# Mutating a nanobody against Clostridium NrdH-redoxin

The target is NrdH-redoxin from Clostridium, and the binder is a 116-residue nanobody. All structures and binding outcomes here are computed, and none comes from an assay.

Target sequence: MVKVYSTPTCPWCVKAKSYLKSQNIEFEDLNVQEDLKAREEMLNLSKQSGVPVINVDGNIVVGFDKPAIDNLLLNK

Starting design: EVQLVESGGGLVQAGGSLRLSCAASGSISDIYAIGWYRQAPGKQRVVVASIGFLGITYYSNSVKGRFTISRDNAKNTVYLQMNSLKPEDTAVYYCWLKDYDLNEYWGQGTQVTVSS

Predicted structure:
């Protein structure tokens, strides 16, 4: 399961989600501006406050780190 | 290249307060997050607080309710207001910045010493 913690206005969040869609990867889109439970989850998992944060099957990627995302998804 | 300059450290008695400042300069891309780490003698560097897009803040459990991070967006400066200081807060405090290109930058550190 892939989860993306993002805000609607963050250009890098939009880039990250567009990349995942281009690779036909399903993900939950969690809006941390409006969803306080998602915000607290992001903060607890990443121990920092920036967006996007991408959770790939429990592996936390901080920022749109495309090489890290590609490495985690090579087995799928 | 980004340079981070910390100031505001020093010696303070337990229960006292200090305010740290970190000024970021140089070729700064959009800031992903900026904040503070600290390293006590013989220990690993650990996160204290950070502030990111839209002013979302993170605090470690050991400093919640005592420390407040804030940011002056116009000056690329972050502040850490440290209240109710304890001897266990004694450490070198490092400013940290991550940009959206995923580069990480560290300051040289500022010593905070809390005496009993």
């Amino acid at each position: 399961m892939v989860k993306v913690y993002s805000t609607p206005t963050c250009p890098w969040c939009v880039k990250a989600k567009s990349y995942l869609k281009s690779q036909n990867i399903e993900f939950e889109d969690l809006n941390v501006q409006e969803d306080l439970k998602a915000r607290e989850e992001m903060l607890n998992l990443s121990k920092q406050s920036g967006v996007p944060v991408i959770n790939v099957d429990g592996n936390i990627v901080v920022g749109f780190d495309k090489p890290a995302i590609d490495n985690l998804l090579l087995n799928k | 290249e980004v340079q981070l300059v910390e100031s505001g450290g020093g010696l303070v008695q337990a229960g006292g307060s200090l305010r740290l400042s970190c000024a970021a300069s140089g070729s700064i891309s959009d800031i992903y997050a900026i904040g503070w780490y600290r390293q006590a003698p013989g220990k690993q560097r650990v996160v204290v607080a950070s502030i990111g897009f839209l002013g979302i803040t993170y605090y470690s459990n050991s400093v919640k309710g005592r420390f407040t991070i804030s940011r002056d967006n116009a000056k690329n400066t972050v502040y850490l207001q440290m209240n109710s200081l304890k001897p266990e807060d004694t450490a070198v405090y490092y400013c940290w910045l991550k940009d959206y290109d995923l580069n990480e930058y560290w300051g040289q550190g500022t010593q905070v010493t809390v005496s009993s």

Numbering runs sequentially along each chain and follows no antibody scheme. In the starting model, the binder's CDR1 lays Tyr32 across target Gln48, Gly50, Val51, Val62 and Gly63. CDR2 hydrogen-bonds to target Ser49, with Phe53, Leu54, Ile56 and Tyr58 resting on the surrounding surface. CDR3 reaches target Trp12, Val62, Gly63 and Asp65.

Each round mutates the binder and compares the variant with the working design, the best obtained up to that point.

## Round 1: Y58R and Y100M

Binder Tyr58 rests on target Leu43, Lys47 and Gln48, while Tyr100 meets target Trp12 and hydrogen-bonds to the Val51 backbone. With Y58R and Y100M, the binder's predicted hold loosens greatly. The variant cannot be placed reliably on the target. Losing both aromatic rings may be responsible, but their contributions cannot be separated.

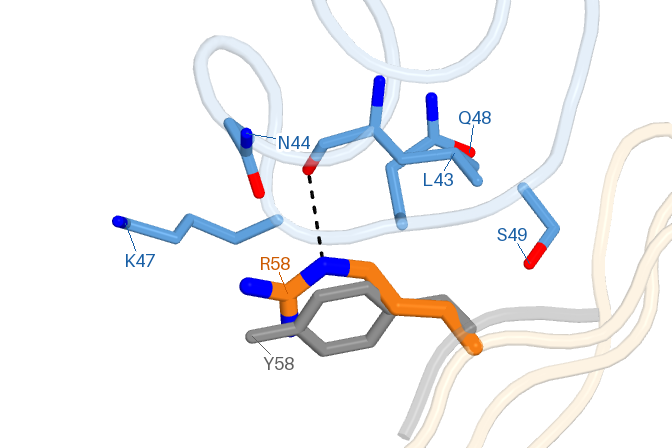
Y58R near target Leu43, Lys47 and Gln48, with the old side chain gray, the new one orange and target residues blue. Throughout, dashed lines are the polar contacts of just the one model drawn; the text goes by what most predictions agree on, which may be fewer bonds.

## Round 2: G52K, T57Y and L102M

Binder Gly52 hydrogen-bonds through its backbone to target Ser49, Thr57 grazes target Leu43 and Ser49, and Leu102 contacts target Gly63 and Asp65. The G52K, T57Y, L102M variant is predicted to be a much weaker binder than the working design. Its position on the target is uncertain. One possibility is that lysine cannot fit where glycine approaches so closely.

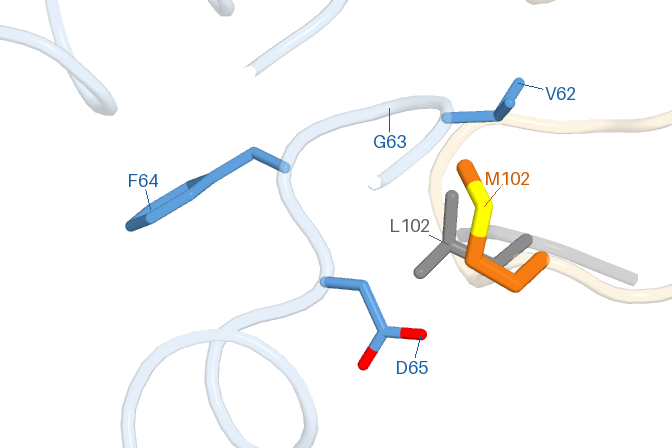
L102M near target Gly63 and Asp65, with the variant superimposed on the earlier design's pose.

## Round 3: I56P and W96R

Binder Ile56 contacts target Arg39 and makes a backbone hydrogen bond to Ser49; Trp96 has no persistent target contact. The computed effect of I56P and W96R on binding is detrimental. Pro56 reaches target Arg39, Met42 and Leu43 but loses the hydrogen bond, plausibly because proline lacks a backbone NH. Arg96 stays off the interface, though it could disturb the nanobody itself.

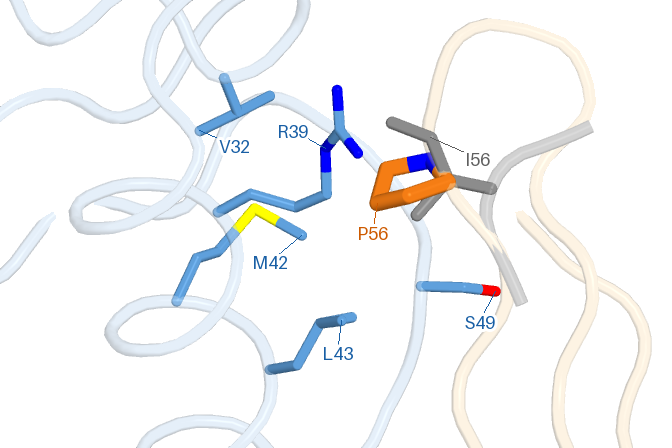
I56P among target Arg39, Met42, Leu43 and Ser49.

## Round 4: S50N and I56V

Binder Ser50 hydrogen-bonds to target Ser49, and Ile56 touches target Arg39 and Ser49. With S50N and I56V, the modelled hold tightens, and this variant becomes the working design.

Asn50 still bonds to target Ser49, and adds a hydrogen bond to the Lys47 backbone and contact with Gln48. Val56 keeps its backbone bond and gains target Leu43, while binder Phe53 picks up target Thr7, Val32 and Arg39. The longer reach of asparagine and the smaller bulk of valine may both help seat CDR2.

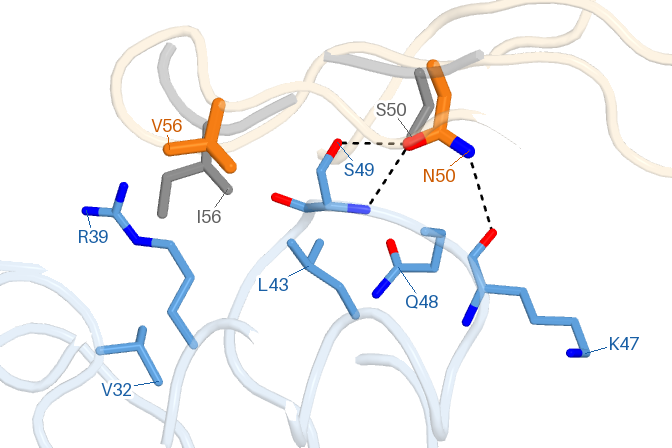
S50N and I56V beside target Arg39, Leu43, Lys47, Gln48 and Ser49.

## Round 5: G52P and L102M

Binder Gly52 bonds to target Ser49, and Leu102 lies against target Gly63 and Asp65. Set against the working design, the G52P, L102M variant is expected to bind far more weakly. No dependable binding arrangement emerges. Proline could distort CDR2, but this round shares both the loss of glycine and L102M with round 2, so either may be responsible.

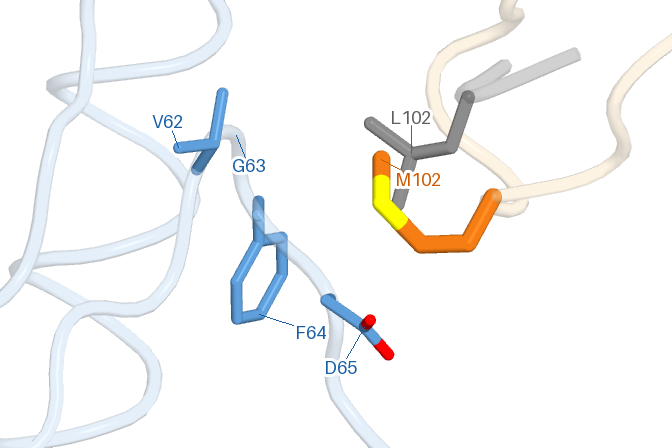
L102M beside target Val62, Gly63, Phe64 and Asp65.

## Round 6: A33V and D101H

Binder Ala33 only brushes target Gln48 and Gly50, and Asp101 grazes target Trp12. The predicted effect of A33V and D101H is favorable, and both are carried forward. His101 now lies against target Trp12, while Val33 remains in light contact with target Gln48, Ser49 and Gly50. An imidazole ring plausibly suits tryptophan better than a carboxylate does, although valine may also contribute.

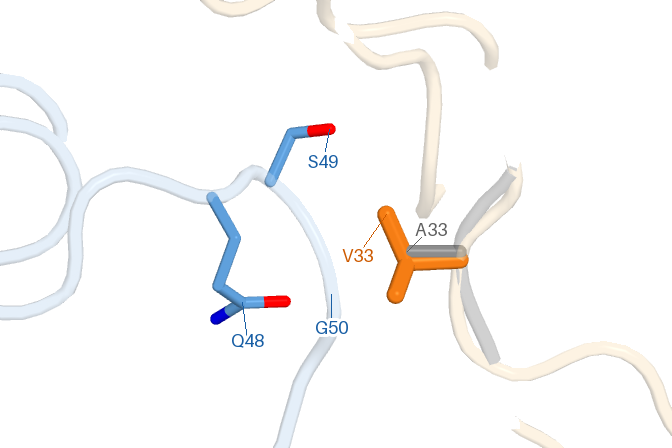
A33V next to target Gln48, Ser49 and Gly50.

## Round 7: I31V and L54D

Binder Ile31 makes no lasting target contact, and Leu54 rests on target Gln33. With I31V and L54D, the computed hold loosens sharply. Asp54 hydrogen-bonds to target Thr7, but binder Phe53 loses target Thr7 and Val32, and Asn50 loses its bond to the target's Lys47 backbone. Val31 remains off the interface. The new polar contact seems to come at the cost of CDR2's fit.

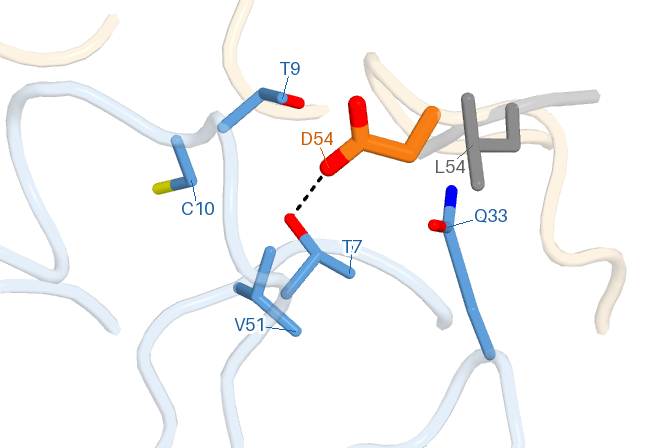
L54D near target Thr7, Thr9, Cys10 and Gln33.

## Round 8: D30G, I31V and L54D

Binder Asp30 and Ile31 lie off the interface, while Leu54 meets target Gln33. The D30G, I31V, L54D variant is modelled as a far weaker binder than the working design. Asp54 bonds to target Thr7 and Thr9, yet binder Asn50 and Phe53 lose the same contacts as in round 7. Additional hydrogen bonds apparently fail to compensate.

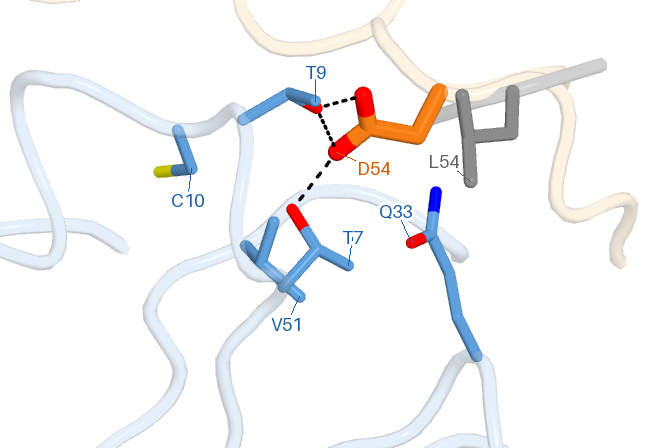
L54D with target Thr7, Thr9, Gln33 and Val51.

## Round 9: D30G and L54D

Binder Asp30 has no regular partner on the target, and Leu54 contacts target Gln33. The predicted effect of D30G and L54D is strongly detrimental. Asp54 again bonds to target Thr7 and Thr9, with the same losses at binder Asn50 and Phe53. L54D is the only mutation common to rounds 7 to 9, making it the likely cause, although it is not tested alone.

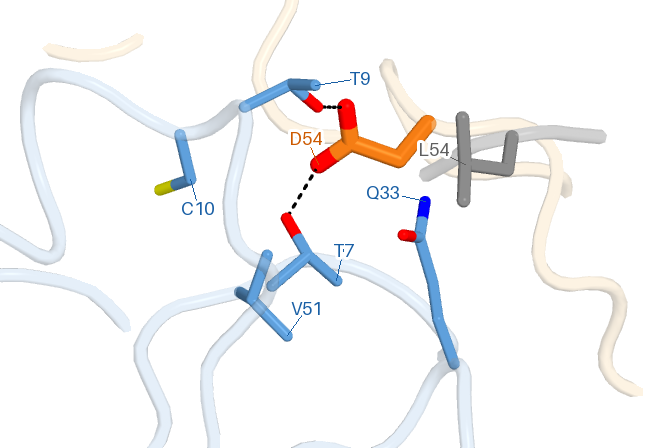
L54D alongside target Thr7, Thr9 and Gln33.

## Round 10: D30I, Y58I and L102A

Binder Asp30 is off the interface, Tyr58 covers target Leu43, Lys47 and Gln48, and Leu102 meets target Gly63 and Asp65. With D30I, Y58I and L102A, the predicted hold loosens greatly. The model settles on no trustworthy placement. Shrinking two contacting side chains together probably removes too much packing surface.

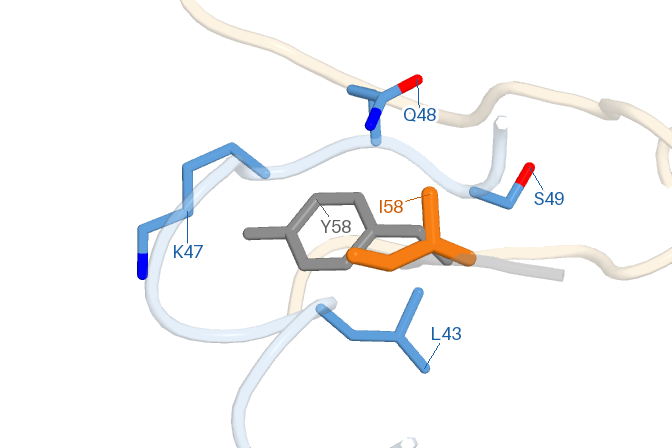
Y58I beside target Leu43, Lys47, Gln48 and Ser49.

## Round 11: D30G, I31V and G55D

None of binder Asp30, Ile31 and Gly55 touches the target consistently. The D30G, I31V, G55D variant is predicted to be a stronger binder, and it becomes the working design. The new residues also stay off the interface, so contacts do not explain the gain. That D30G and I31V are accommodated here further implicates L54D in rounds 7 to 9.

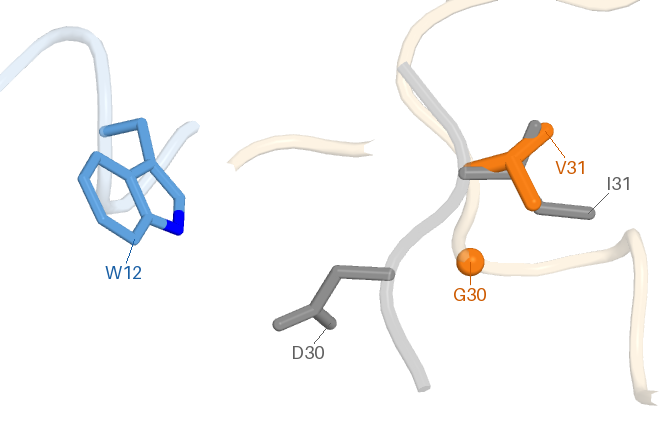
D30G and I31V, shown with target Trp12.

## Round 12: Y58F and Y100R

Binder Tyr58 rests on target Leu43, Lys47 and Gln48, and Tyr100 on target Trp12. The modelled effect of Y58F and Y100R on binding is detrimental. Phe58 retains tyrosine's partners, but Arg100 only skims target Trp12, and binder His101 loses that contact. Weaker packing around the tryptophan is the likelier explanation, though the missing hydroxyl at position 58 could matter.

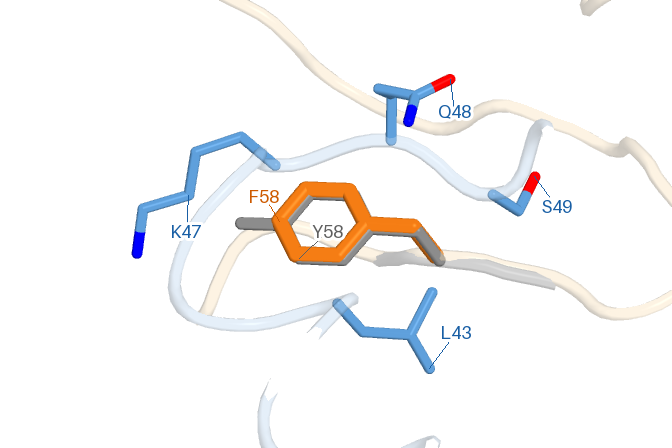
Y58F against target Leu43, Lys47 and Gln48.

## Round 13: N50S and L54Y

Binder Asn50 engages target Lys47, Gln48 and Ser49, and Leu54 touches target Gln33. With N50S and L54Y, the computed hold becomes much looser. Ser50 bonds only to target Ser49. Tyr54 keeps target Gln33 and adds a hydrogen bond to it, but binder Phe53 loses target Arg39. Serine's shorter reach and tyrosine's bulk could each unsettle CDR2.

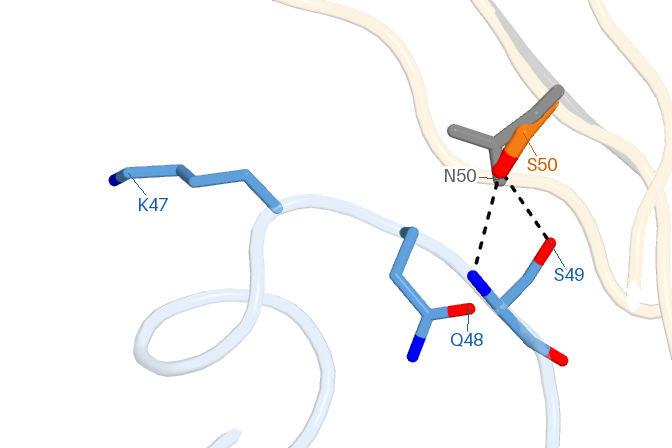
N50S beside target Lys47, Gln48 and Ser49.

## Round 14: Y32E, F53L and Y100R

Binder Tyr32 spreads over the target from Gln48 to Gly63, bonding to the backbone at Gly50, Pro52 and Gly63. Binder Phe53 contacts target Thr7, Val32, Arg39 and Val51, and Tyr100 meets target Trp12. The Y32E, F53L, Y100R variant is expected to be a far weaker binder than the working design. It has no well-defined docking position, probably because so much aromatic surface disappears at once.

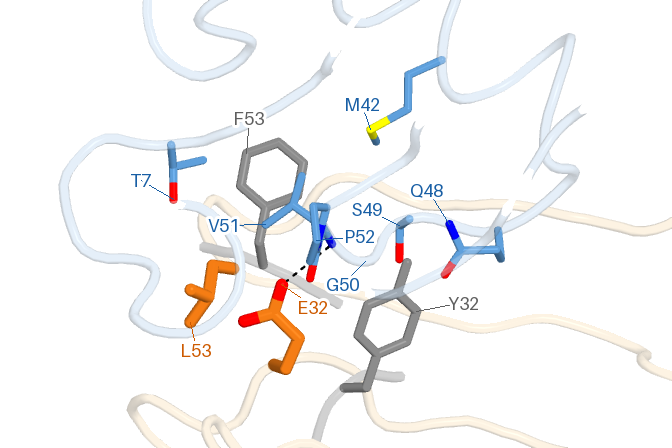
Y32E and F53L near target Thr7, Gln48, Gly50, Val51 and Pro52.

## Round 15: F53L and Y100F

Besides its side-chain contacts, binder Phe53 makes a backbone-to-backbone hydrogen bond with target Ser49; Tyr100 rests on target Trp12. The predicted effect of F53L and Y100F is strongly detrimental. Leu53 gives up phenylalanine's partners for target Cys10, and binder Asn50 loses its bond to target Lys47. Phe100 keeps target Trp12 and adds Cys10. This pattern suggests that leucine fills the site poorly, though Y100F is not cleared.

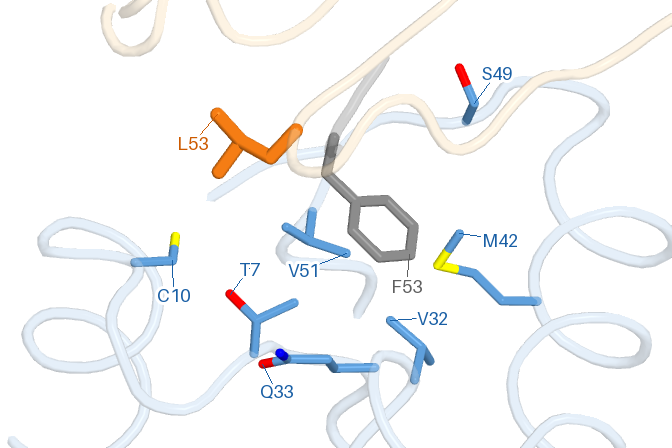
F53L among target Thr7, Cys10, Val32, Ser49 and Val51.

## Round 16: Y32G and Y100H

Binder Tyr32 makes its broad contact around target Gly50, Pro52 and Gly63, and Tyr100 lies on target Trp12. With Y32G and Y100H, the modelled hold loosens greatly. Gly32 merely grazes target Gly50, whereas His100 preserves the tryptophan contact. Losing the packing and hydrogen bonds of Tyr32 is the more probable cause.

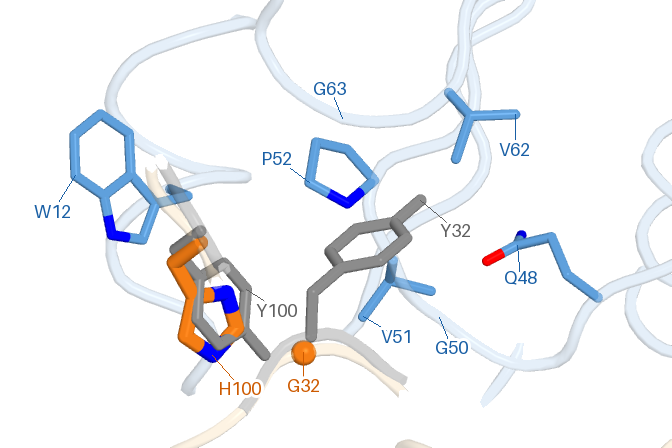
Y32G and Y100H with target Trp12, Gly50, Val51, Pro52, Val62 and Gly63.

## Round 17: V31I and N50S

Binder Val31 lies off the interface, while Asn50 engages target Lys47, Gln48 and Ser49. The V31I, N50S variant, which restores two starting residues, is predicted to bind much more weakly than the working design. Ile31 makes no lasting contact, and Ser50 again reaches only target Ser49. Together with rounds 4 and 13, this supports a preference for asparagine, although position 50 never changes alone.

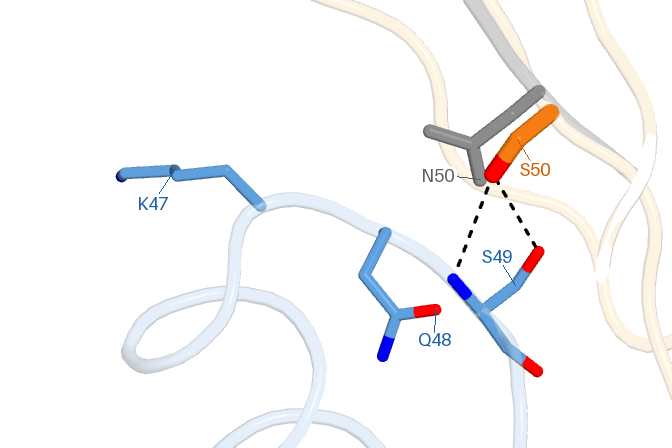
N50S near target Lys47, Gln48 and Ser49.

## Round 18: Y32G and N50D

Binder Tyr32 bonds to the target backbone at Gly50, Pro52 and Gly63, and Asn50 does so at Lys47 and Ser49. The computed effect of Y32G and N50D is strongly detrimental. Gly32 retains only a faint contact with target Gly50. Asp50 keeps target Gln48 and Ser49 but loses Lys47, perhaps because a carboxylate cannot donate a hydrogen bond to a backbone carbonyl. Binder Phe53 also loses its bond to target Ser49, and Tyr58 its contact with target Leu43.

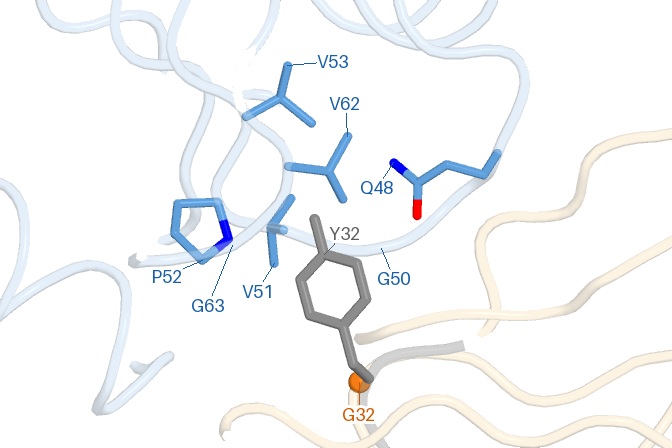
Y32G facing target Gln48, Gly50, Val51, Pro52, Val62 and Gly63.

## The final design

The best design is the round 11 variant, carrying D30G, I31V, A33V, S50N, G55D, I56V and D101H. It is predicted to bind far better than the starting design, and its interface is modelled with confidence.

Final sequence: EVQLVESGGGLVQAGGSLRLSCAASGSISGVYVIGWYRQAPGKQRVVVANIGFLDVTYYSNSVKGRFTISRDNAKNTVYLQMNSLKPEDTAVYYCWLKDYHLNEYWGQGTQVTVSS

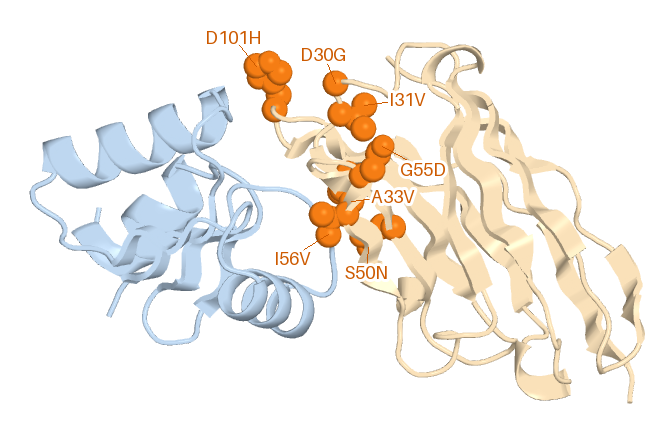
The final complex, with the target pale blue, the binder pale orange and side chains that differ from the start as orange spheres.

## What this target wants from a binder

Because mutations always come in groups, individual preferences are inferred. The predictions favor a tyrosine at binder position 32, where it covers a glycine-rich surface and bonds to the exposed target backbone.

In CDR2, they favor Asn50 to reach target Lys47 through Ser49, and Gly52 and Val56 to keep backbone bonds with Ser49. The aromatic Phe53 fits among target Thr7, Val32, Arg39 and Val51, the uncharged Leu54 meets target Gln33, and the Tyr58 ring covers target Leu43, Lys47 and Gln48. In CDR3, they favor the rings of Tyr100 and His101 against target Trp12, with Leu102 retained beside target Gly63 and Asp65.

The predictions argue against removing the rings at binder positions 32, 53, 58 and 100, replacing Gly52 or Asn50, and introducing proline at 56 or aspartate at 54. A new hydrogen bond is not expected to help when it comes with the loss of neighboring CDR2 contacts.